An aspartate on a helix, with a glutamate close by and a run of leucines further along, gives this site its character: negative charge beside grease. The target is a small CPxCG-related zinc finger protein, and the binder is a nanobody, a single antibody domain that makes contact mostly through three loops, CDR1 to CDR3. Every structure and every verdict on binding here is a computed prediction; no experiment stands behind them.

Target sequence: MTTANDSDETPRVPIVCPDCETTSRVPLSDVADAIERHNDQLHDGEAVAEVDPDIADRIADLAADELGLLENTE
Starting binder sequence: QVKLQESGGGLVQPGESLTLSCAVSVRGFRLYNVGWYRQAPGKQREMVASINFLGKPYYLDSVKGRFTVSRDNTKNTVKLQMNSLKPEDTAIYYCNALRFSSSGNLNYWGQGTQVTVSS

In silico complex, binder last:
Amino acid sequence: MTTANDSDETPRVPIVCPDCETTSRVPLSDVADAIERHNDQLHDGEAVAEVDPDIADRIADLAADELGLLENTE
Amino acid sequence: QVKLQESGGGLVQPGESLTLSCAVSVRGFRLYNVGWYRQAPGKQREMVASINFLGKPYYLDSVKGRFTVSRDNTKNTVKLQMNSLKPEDTAIYYCNALRFSSSGNLNYWGQGTQVTVSS
Repeated sequence: MTTANDSDETPRVPIVCPDCETTSRVPLSDVADAIERHNDQLHDGEAVAEVDPDIADRIADLAADELGLLENTE
Repeated sequence: QVKLQESGGGLVQPGESLTLSCAVSVRGFRLYNVGWYRQAPGKQREMVASINFLGKPYYLDSVKGRFTVSRDNTKNTVKLQMNSLKPEDTAIYYCNALRFSSSGNLNYWGQGTQVTVSS
């Protein structure tokens, strides 16, 4: 990963795992992969890791905006 | 193997309601964003409603207040409740499942279901 492409505007999403007691922060575009990889590798595919519920509504708004932008370029 | 199957289309009168359903056979469905699109003859396909993997819905302005999208992550389904239907809602309605990935987005479409509102 190049740090030259990390802008202050890149949203980072906290992913929490209550079983591992960990928090990871990843770009919004990587959230699905990070959750799946964590659960596959550490929890046999069970849905344990999730977006931090304390900020999920705020992240849901950002995710909806990104989905709309991609649909407009179709 | 990923399959999207739309159902619930049909012929109705103006002012009536329909419920569309999309069954999405994919591992990790809860990580997908799901959209409903429609295409009428001679027109561009347009997004009507979507619901992202965190449960936030979006609506085309002309359907706000009439259409409601919802998802059930335990049944791998997304539904579109269409109320107060108008002739301009006549189109083929498609379900789309999209998962963002930095290694390449996963993007799948159903075959569509016809909705006809009599003119």

Numbering runs sequentially along each chain. The aspartate is target Asp33, and its neighbour is Glu36. In the starting model, binder Arg99 in CDR3 forms salt bridges with both. Binder Leu54 in CDR2 packs against target Val51, Ile59 and Ala60, while binder Lys56 pairs with target Asp61. Each round below tests one or more substitutions against the parent sequence, meaning the best design so far.

## Round 1: position 58

Could you give me your verdict on Tyr58→Ile in CDR2: a help, a hindrance, or neither for binding the target?

Result: A help, by prediction, so Ile58 is carried forward. Tyr58 packs on target Ala64 and its side chain hydrogen-bonds to the backbone of Asp65. Ile58 gives up both and packs on target Leu67 instead. Elsewhere, binder Arg27 gains a salt bridge with target Glu36. A greasy side chain probably suits this leucine-rich stretch better than a partly polar one.

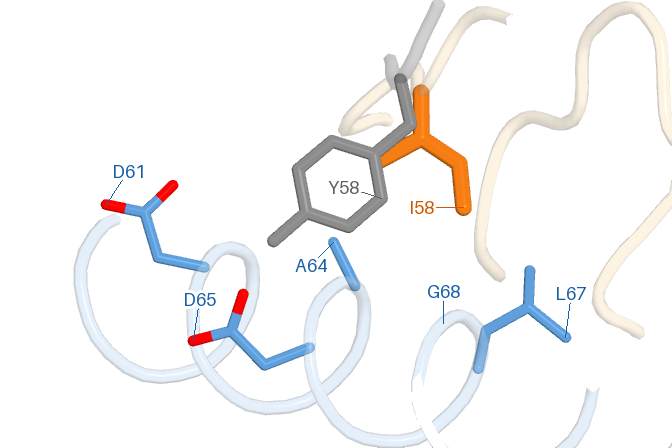
Tyr58→Ile in close-up, with the old side chain gray, the new one orange, and target residues including Ala64, Asp65 and Leu67 blue. The close-ups each come from a single predicted structure, whose polar contacts are dashed; the discussion ignores those that don't recur across predictions.

## Round 2: positions 28, 52 and 100

Does Gly28→Ser/Asn52→Leu/Phe100→Met reduce how well the binder holds onto the target?

Result: No, the predicted hold becomes firmer, and all three substitutions are kept. In CDR1, Ser28 hydrogen-bonds to target Glu36, where Gly28 has no steady contact. In CDR2, Leu52 packs on target Ala60 and Ala64, replacing a side-chain hydrogen bond to Ala60's backbone. In CDR3, Phe100 packs on target Leu67 and Leu70, whereas Met100 reaches Leu28, Ser29, Glu66 and Leu67. The whole pose also shifts, so the gain can't be assigned to any one of the three.

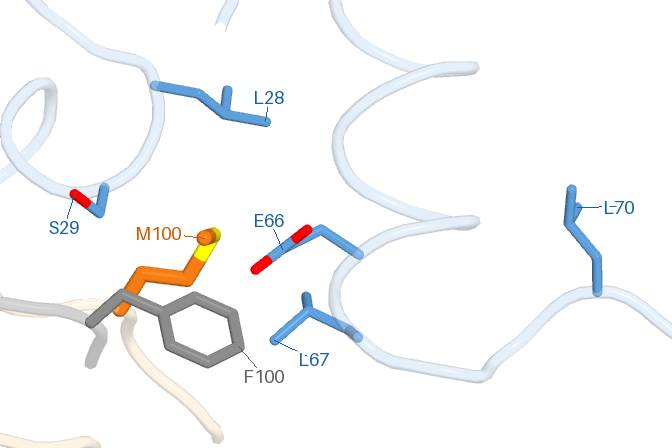
Phe100→Met in close-up, with target Leu28, Ser29, Glu66, Leu67 and Leu70.

## Round 3: positions 57 and 103

Pro57→Ile/Ser103→Tyr: keep or toss, binding-wise?

Result: Keep; predicted binding improves, and both changes join the parent sequence. The contacts explain little of this. Position 57, in CDR2, has no steady target contact before or after. In CDR3, Ser103 touches nothing steadily, and Tyr103 only grazes target Asp33. Nearby, binder Lys56 regains packing on target Ala64, and binder Ser102 gains a hydrogen bond to Asp30.

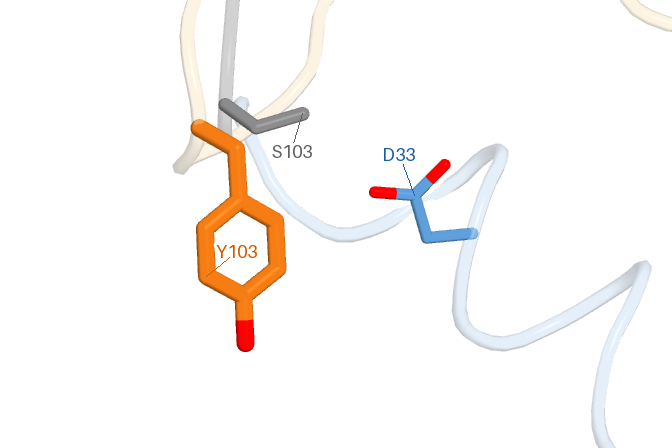
Ser103→Tyr in close-up, beside target Asp33.

## Round 4: positions 56 and 101

Choose one label for Lys56→Leu/Ser101→Asp: beneficial, detrimental, or neutral.

Result: Strongly detrimental, by prediction; the parent sequence stands. Lys56 in CDR2 packs on target Ala60, Asp61 and Ala64 and forms a salt bridge with Asp61; Leu56 keeps only Ala60. In CDR3, Ser101 hydrogen-bonds to target Asp33 and, backbone to backbone, to Ser29. Asp101 loses both and sets a negative charge near Asp33. Either charge change could plausibly hurt, and the pair doesn't separate them.

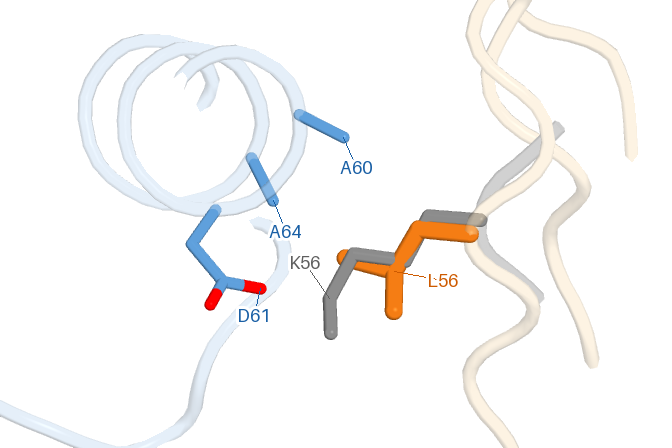
Lys56→Leu in close-up, with target Ala60, Asp61 and Ala64.

## Round 5: positions 53 and 99

Is the Phe53→Lys/Arg99→Val variant predicted to bind the target less or more avidly than the parent sequence?

Result: Far less avidly, by prediction, so neither change is kept. In the parent, Phe53 of CDR2 packs on target Val31, while Arg99 packs on Ala32 and pairs with Asp33 and Glu36. The variant's modelled position is too uncertain to read new contacts from. Valine has no charge to offer the two acids, a likely part of the loss, though Lys53 may share the blame.

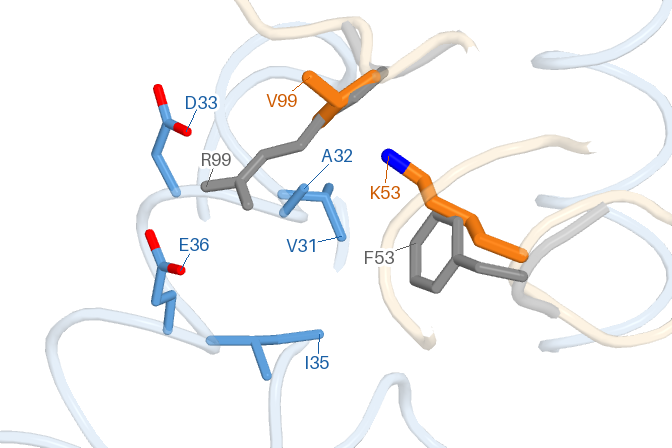
Arg99→Val and Phe53→Lys, laid onto the earlier design's pose, with target Val31, Ala32, Asp33 and Glu36 among those drawn.

## Round 6: positions 56 and 99

Is the Lys56→Asn/Arg99→Lys variant expected to hold the target less well than the parent sequence?

Result: Yes, weaker binding is anticipated, and the parent sequence stays. Lys99 keeps Arg99's modelled contacts: packing on target Ala32 and salt bridges with Asp33 and Glu36. Asn56 packs on target Ala60 and its side chain hydrogen-bonds to that residue's backbone, but the salt bridge with Asp61 is gone. That lost charge pairing is the likelier cause, although Lys99 isn't tested alone.

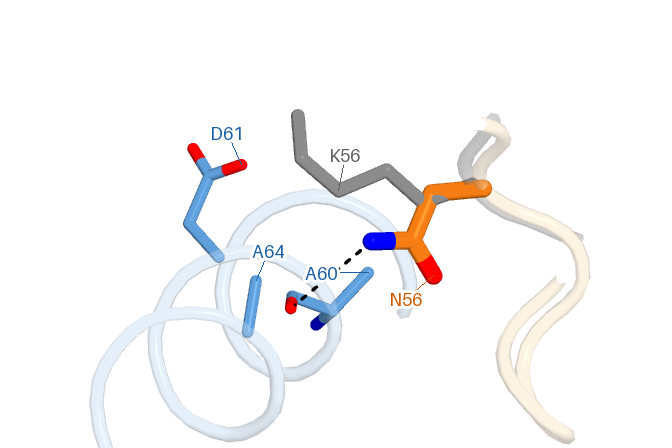
Lys56→Asn in close-up, with target Ala60, Asp61 and Ala64.

## Round 7: positions 50 and 103

What is your verdict on Ser50→Glu/Tyr103→Trp: a help, a hindrance, or neither?

Result: A severe hindrance, by prediction; both are dropped. In the parent, Ser50 of CDR2 lightly touches target Leu69, and Tyr103 of CDR3 lightly touches Asp33. The variant has no reliable modelled placement, so its own contacts can't be described. A negative charge beside a leucine is a reasonable suspect, but the effect of Trp103 remains unknown.

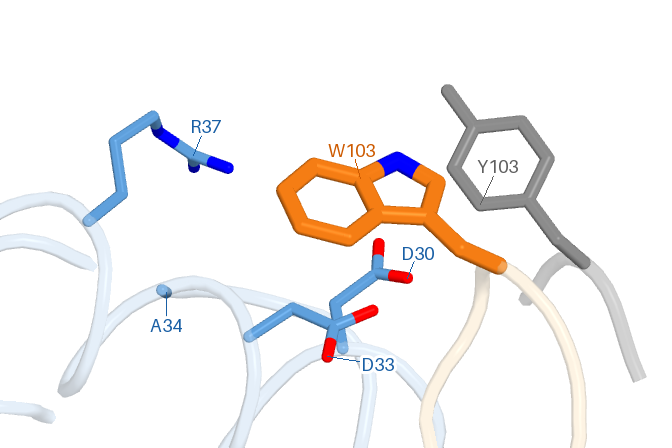
Tyr103→Trp, laid onto the earlier design's pose, with target Asp30, Asp33, Ala34 and Arg37.

## Round 8: positions 99 and 105

Does Arg99→Phe/Asn105→Lys reduce how well the binder holds onto the target?

Result: Yes, the predicted hold is greatly reduced, and the parent sequence stands. Phe99 still packs on target Ala32 and also on Asp33, but both salt bridges vanish. Lys105, also in CDR3, gains only a slight touch on target Glu66 and Leu67, where Asn105 has no steady contact. Packing by an uncharged ring probably can't replace the charge pairing, though the two changes are not separated.

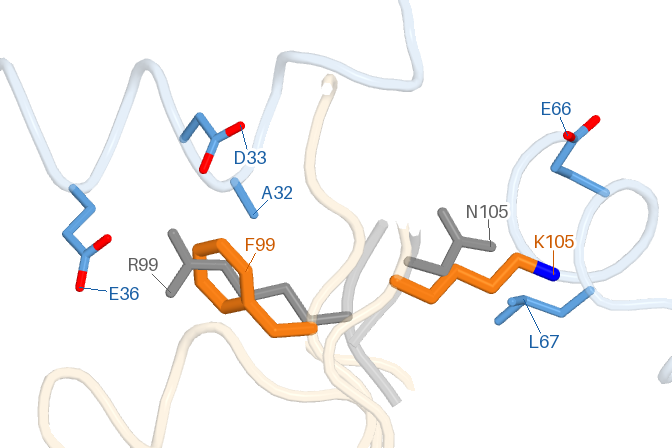
Arg99→Phe and Asn105→Lys in close-up, with target Ala32, Asp33, Glu36, Glu66 and Leu67.

## Round 9: position 50

Ser50→Arg: keep or toss, binding-wise?

Result: Toss; predicted binding worsens. This substitution stands alone, so the loss belongs to it. Ser50 only brushes target Leu69, while Arg50 packs on it more fully. More contact brings no benefit here, perhaps because a large, charged side chain is a poor partner for a greasy leucine.

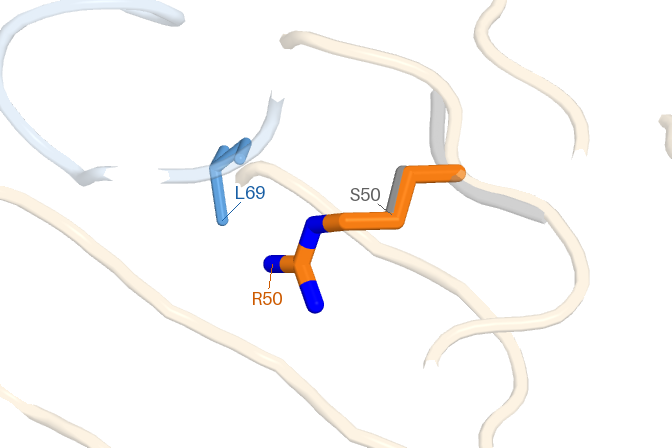
Ser50→Arg in close-up, beside target Leu69.

## Round 10: positions 54 and 102

Choose one label for Leu54→Pro/Ser102→Asp: beneficial, detrimental, or neutral.

Result: Strongly detrimental, by prediction, so the parent sequence is unchanged. Its Leu54 packs on target Val51, Ile59 and Ala60. Its Ser102, in CDR3, hydrogen-bonds to target Ser29 and Asp30, and also to Ser29 backbone to backbone. The variant's pose is too unsure to show what replaces them. Asp102 would bring negative charge towards Asp30, a possible cost alongside the loss of leucine's greasy bulk.

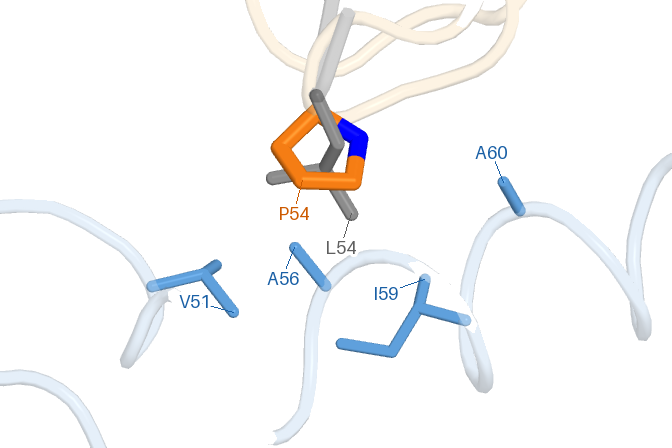
Leu54→Pro in close-up, with target Val51, Ala56, Ile59 and Ala60.

## Round 11: positions 58 and 100

Is the Ile58→Arg/Met100→Tyr variant predicted to hold the target less or more avidly than the parent sequence?

Result: Far less avidly, by prediction; neither change is kept. After the earlier shift in pose, Ile58 packs on target Leu69 and Leu70. Arg58 loses both, and its side chain hydrogen-bonds to the backbone of Ala64. Tyr100 packs on target Leu67 and Leu70 but gives up Leu28, Ser29 and Glu66. Putting a charge among leucines probably weakens the modelled interface, with Tyr100's share unresolved.

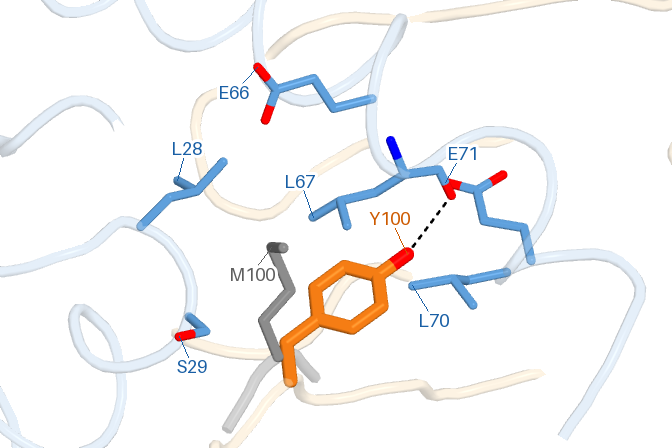
Met100→Tyr in close-up, with target Leu28, Ser29, Glu66, Leu67 and Leu70 among those drawn.

## Round 12: position 58

Is the predicted binding of the Ile58→Val variant weaker than that of the parent sequence?

Result: No, comparable binding is predicted, and Ile58 stays in place. Val58 keeps the packing on target Leu70 but loses Leu69. Valine is slightly smaller yet still greasy, which may be why the change matters so little.

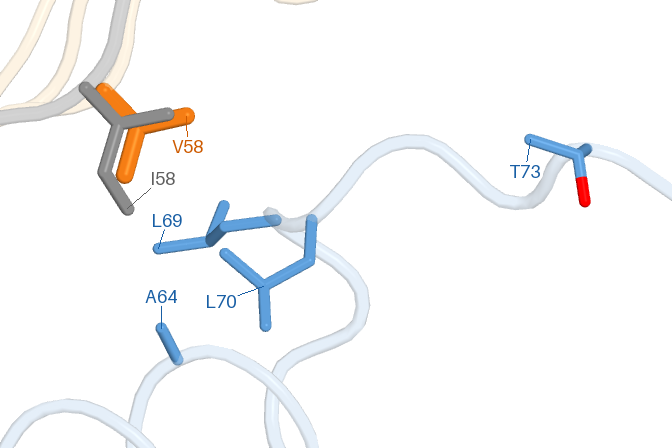
Ile58→Val in close-up, with target Ala64, Leu69, Leu70 and Thr73.

## Round 13: positions 53 and 58

What is your verdict on Phe53→Leu/Ile58→Leu: a help, a hindrance, or neither?

Result: A severe hindrance, by prediction, and the parent sequence stands. Leu53 makes only a faint touch on target Val31, where Phe53 packs. Leu58 keeps Leu69 but loses Leu70. Binder Leu52 also loses Ala60, and Ser102 loses its backbone bond to Ser29. Losing the larger aromatic ring at 53 may contribute, but these contacts don't fully explain so large a drop.

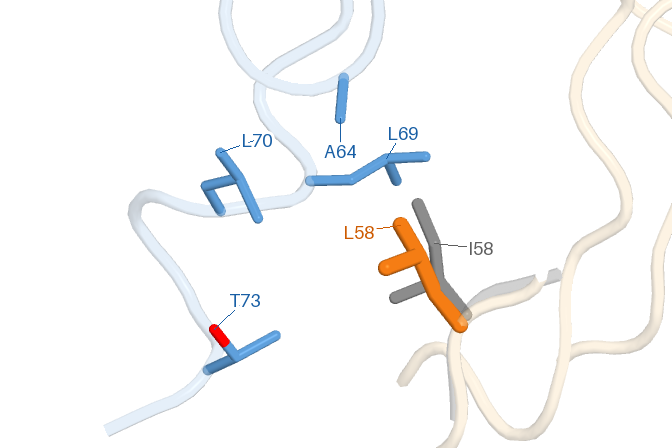
Ile58→Leu in close-up, with target Ala64, Leu69, Leu70 and Thr73.

## Round 14: positions 99 and 102

Does Arg99→Met/Ser102→Trp reduce how well the binder holds onto the target?

Result: Yes, the predicted hold is greatly reduced, and both changes are discarded. The parent's Arg99 pairs with target Asp33 and Glu36, and its Ser102 hydrogen-bonds to Ser29 and Asp30. No trustworthy placement emerges for the variant. Methionine cannot supply the missing positive charge, a likely factor, while the bulky Trp102 may add its own trouble.

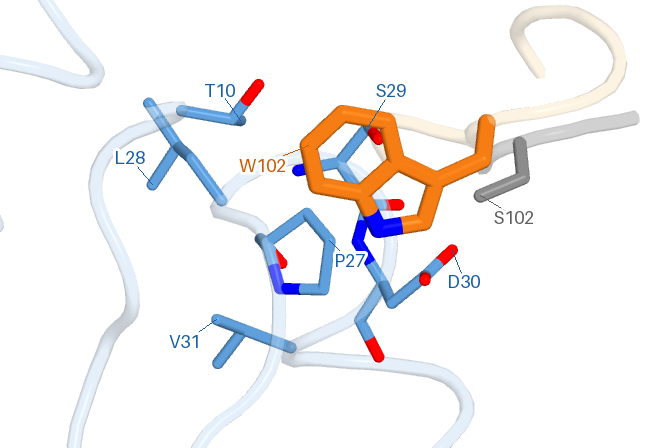
Ser102→Trp, laid onto the earlier design's pose, with target Leu28, Ser29, Asp30 and Val31 among those drawn.

## Round 15: positions 28 and 30

Ser28→Asp/Arg30→Lys: keep or toss, binding-wise?

Result: Toss; predicted binding worsens. Both positions are in CDR1. Ser28 hydrogen-bonds to target Glu36; Asp28 still packs there but places its negative charge near Glu36 and Asp40. Arg30 packs on target Ala47, which Lys30 scarcely meets. Repulsion between like charges is a plausible reason, though the lighter contact at 30 could also count.

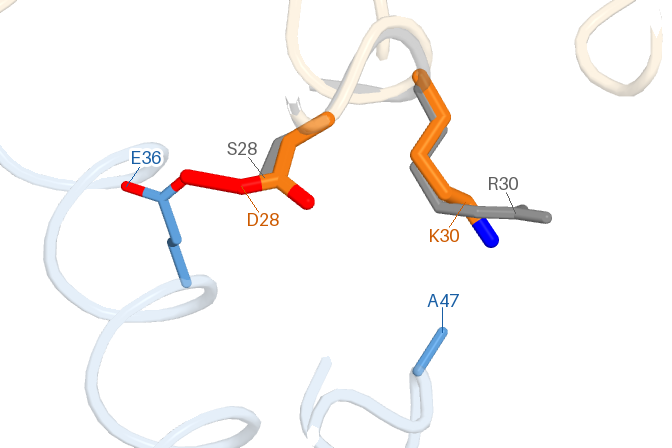
Ser28→Asp and Arg30→Lys in close-up, with target Glu36 and Ala47.

## Round 16: position 102

Choose one label for Ser102→Lys: beneficial, detrimental, or neutral.

Result: Neutral, by prediction, so the parent sequence keeps Ser102. Lys102 loses the hydrogen bonds to target Asp30 and to Ser29, apart from the backbone-to-backbone bond with Ser29, which survives. Binder Met100 gains packing on target Ala63, while Phe53 loses Val31. The surviving backbone bond, which doesn't depend on the side chain, may help explain the tie.

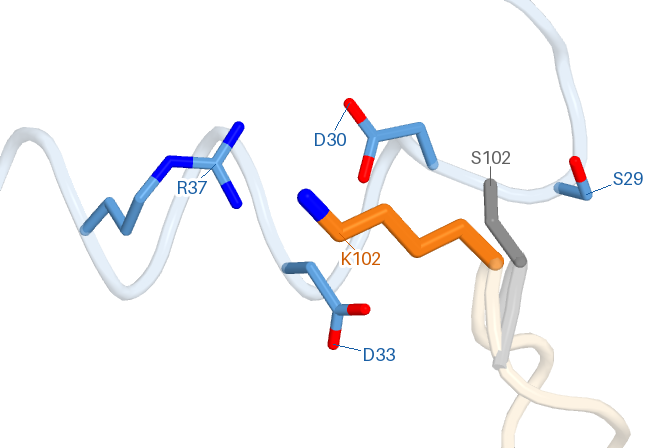
Ser102→Lys in close-up, with target Ser29, Asp30, Asp33 and Arg37.

## The best design and its lessons

The overall best is the parent sequence as it stood after round 3, carrying Tyr58→Ile, Gly28→Ser, Asn52→Leu, Phe100→Met, Pro57→Ile and Ser103→Tyr. It is predicted to bind far better than the starting design.

Best binder sequence: QVKLQESGGGLVQPGESLTLSCAVSVRSFRLYNVGWYRQAPGKQREMVASILFLGKIIYLDSVKGRFTVSRDNTKNTVKLQMNSLKPEDTAIYYCNALRMSSYGNLNYWGQGTQVTVSS

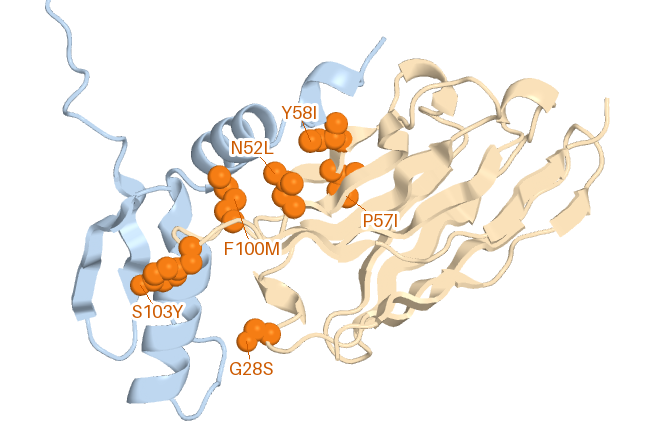
The whole final complex, target pale blue and binder pale orange, with the side chains that differ from the start as orange spheres.

The predictions favor a binder that answers this target's acids with positive charge and its leucines with grease. At 99, they favor arginine facing Asp33 and Glu36: every uncharged replacement came with a large loss, though always alongside another change. At 56, lysine facing Asp61 looks valuable, with the same caution.

At 58, isoleucine and valine are about equally good against the leucines, while leucine and arginine were tried only in losing pairs. Phe53, Leu54 and Met100 supply further greasy contact, but no single substitution isolates their worth. At 50, small serine is favored over arginine, the clearest warning against bulk and charge beside Leu69. At 102, serine and lysine are both tolerated.

Above all, be wary of adding negative charge to the binder. Aspartate at 28, 101 or 102 and glutamate at 50 all appeared in variants predicted to be worse, though never alone.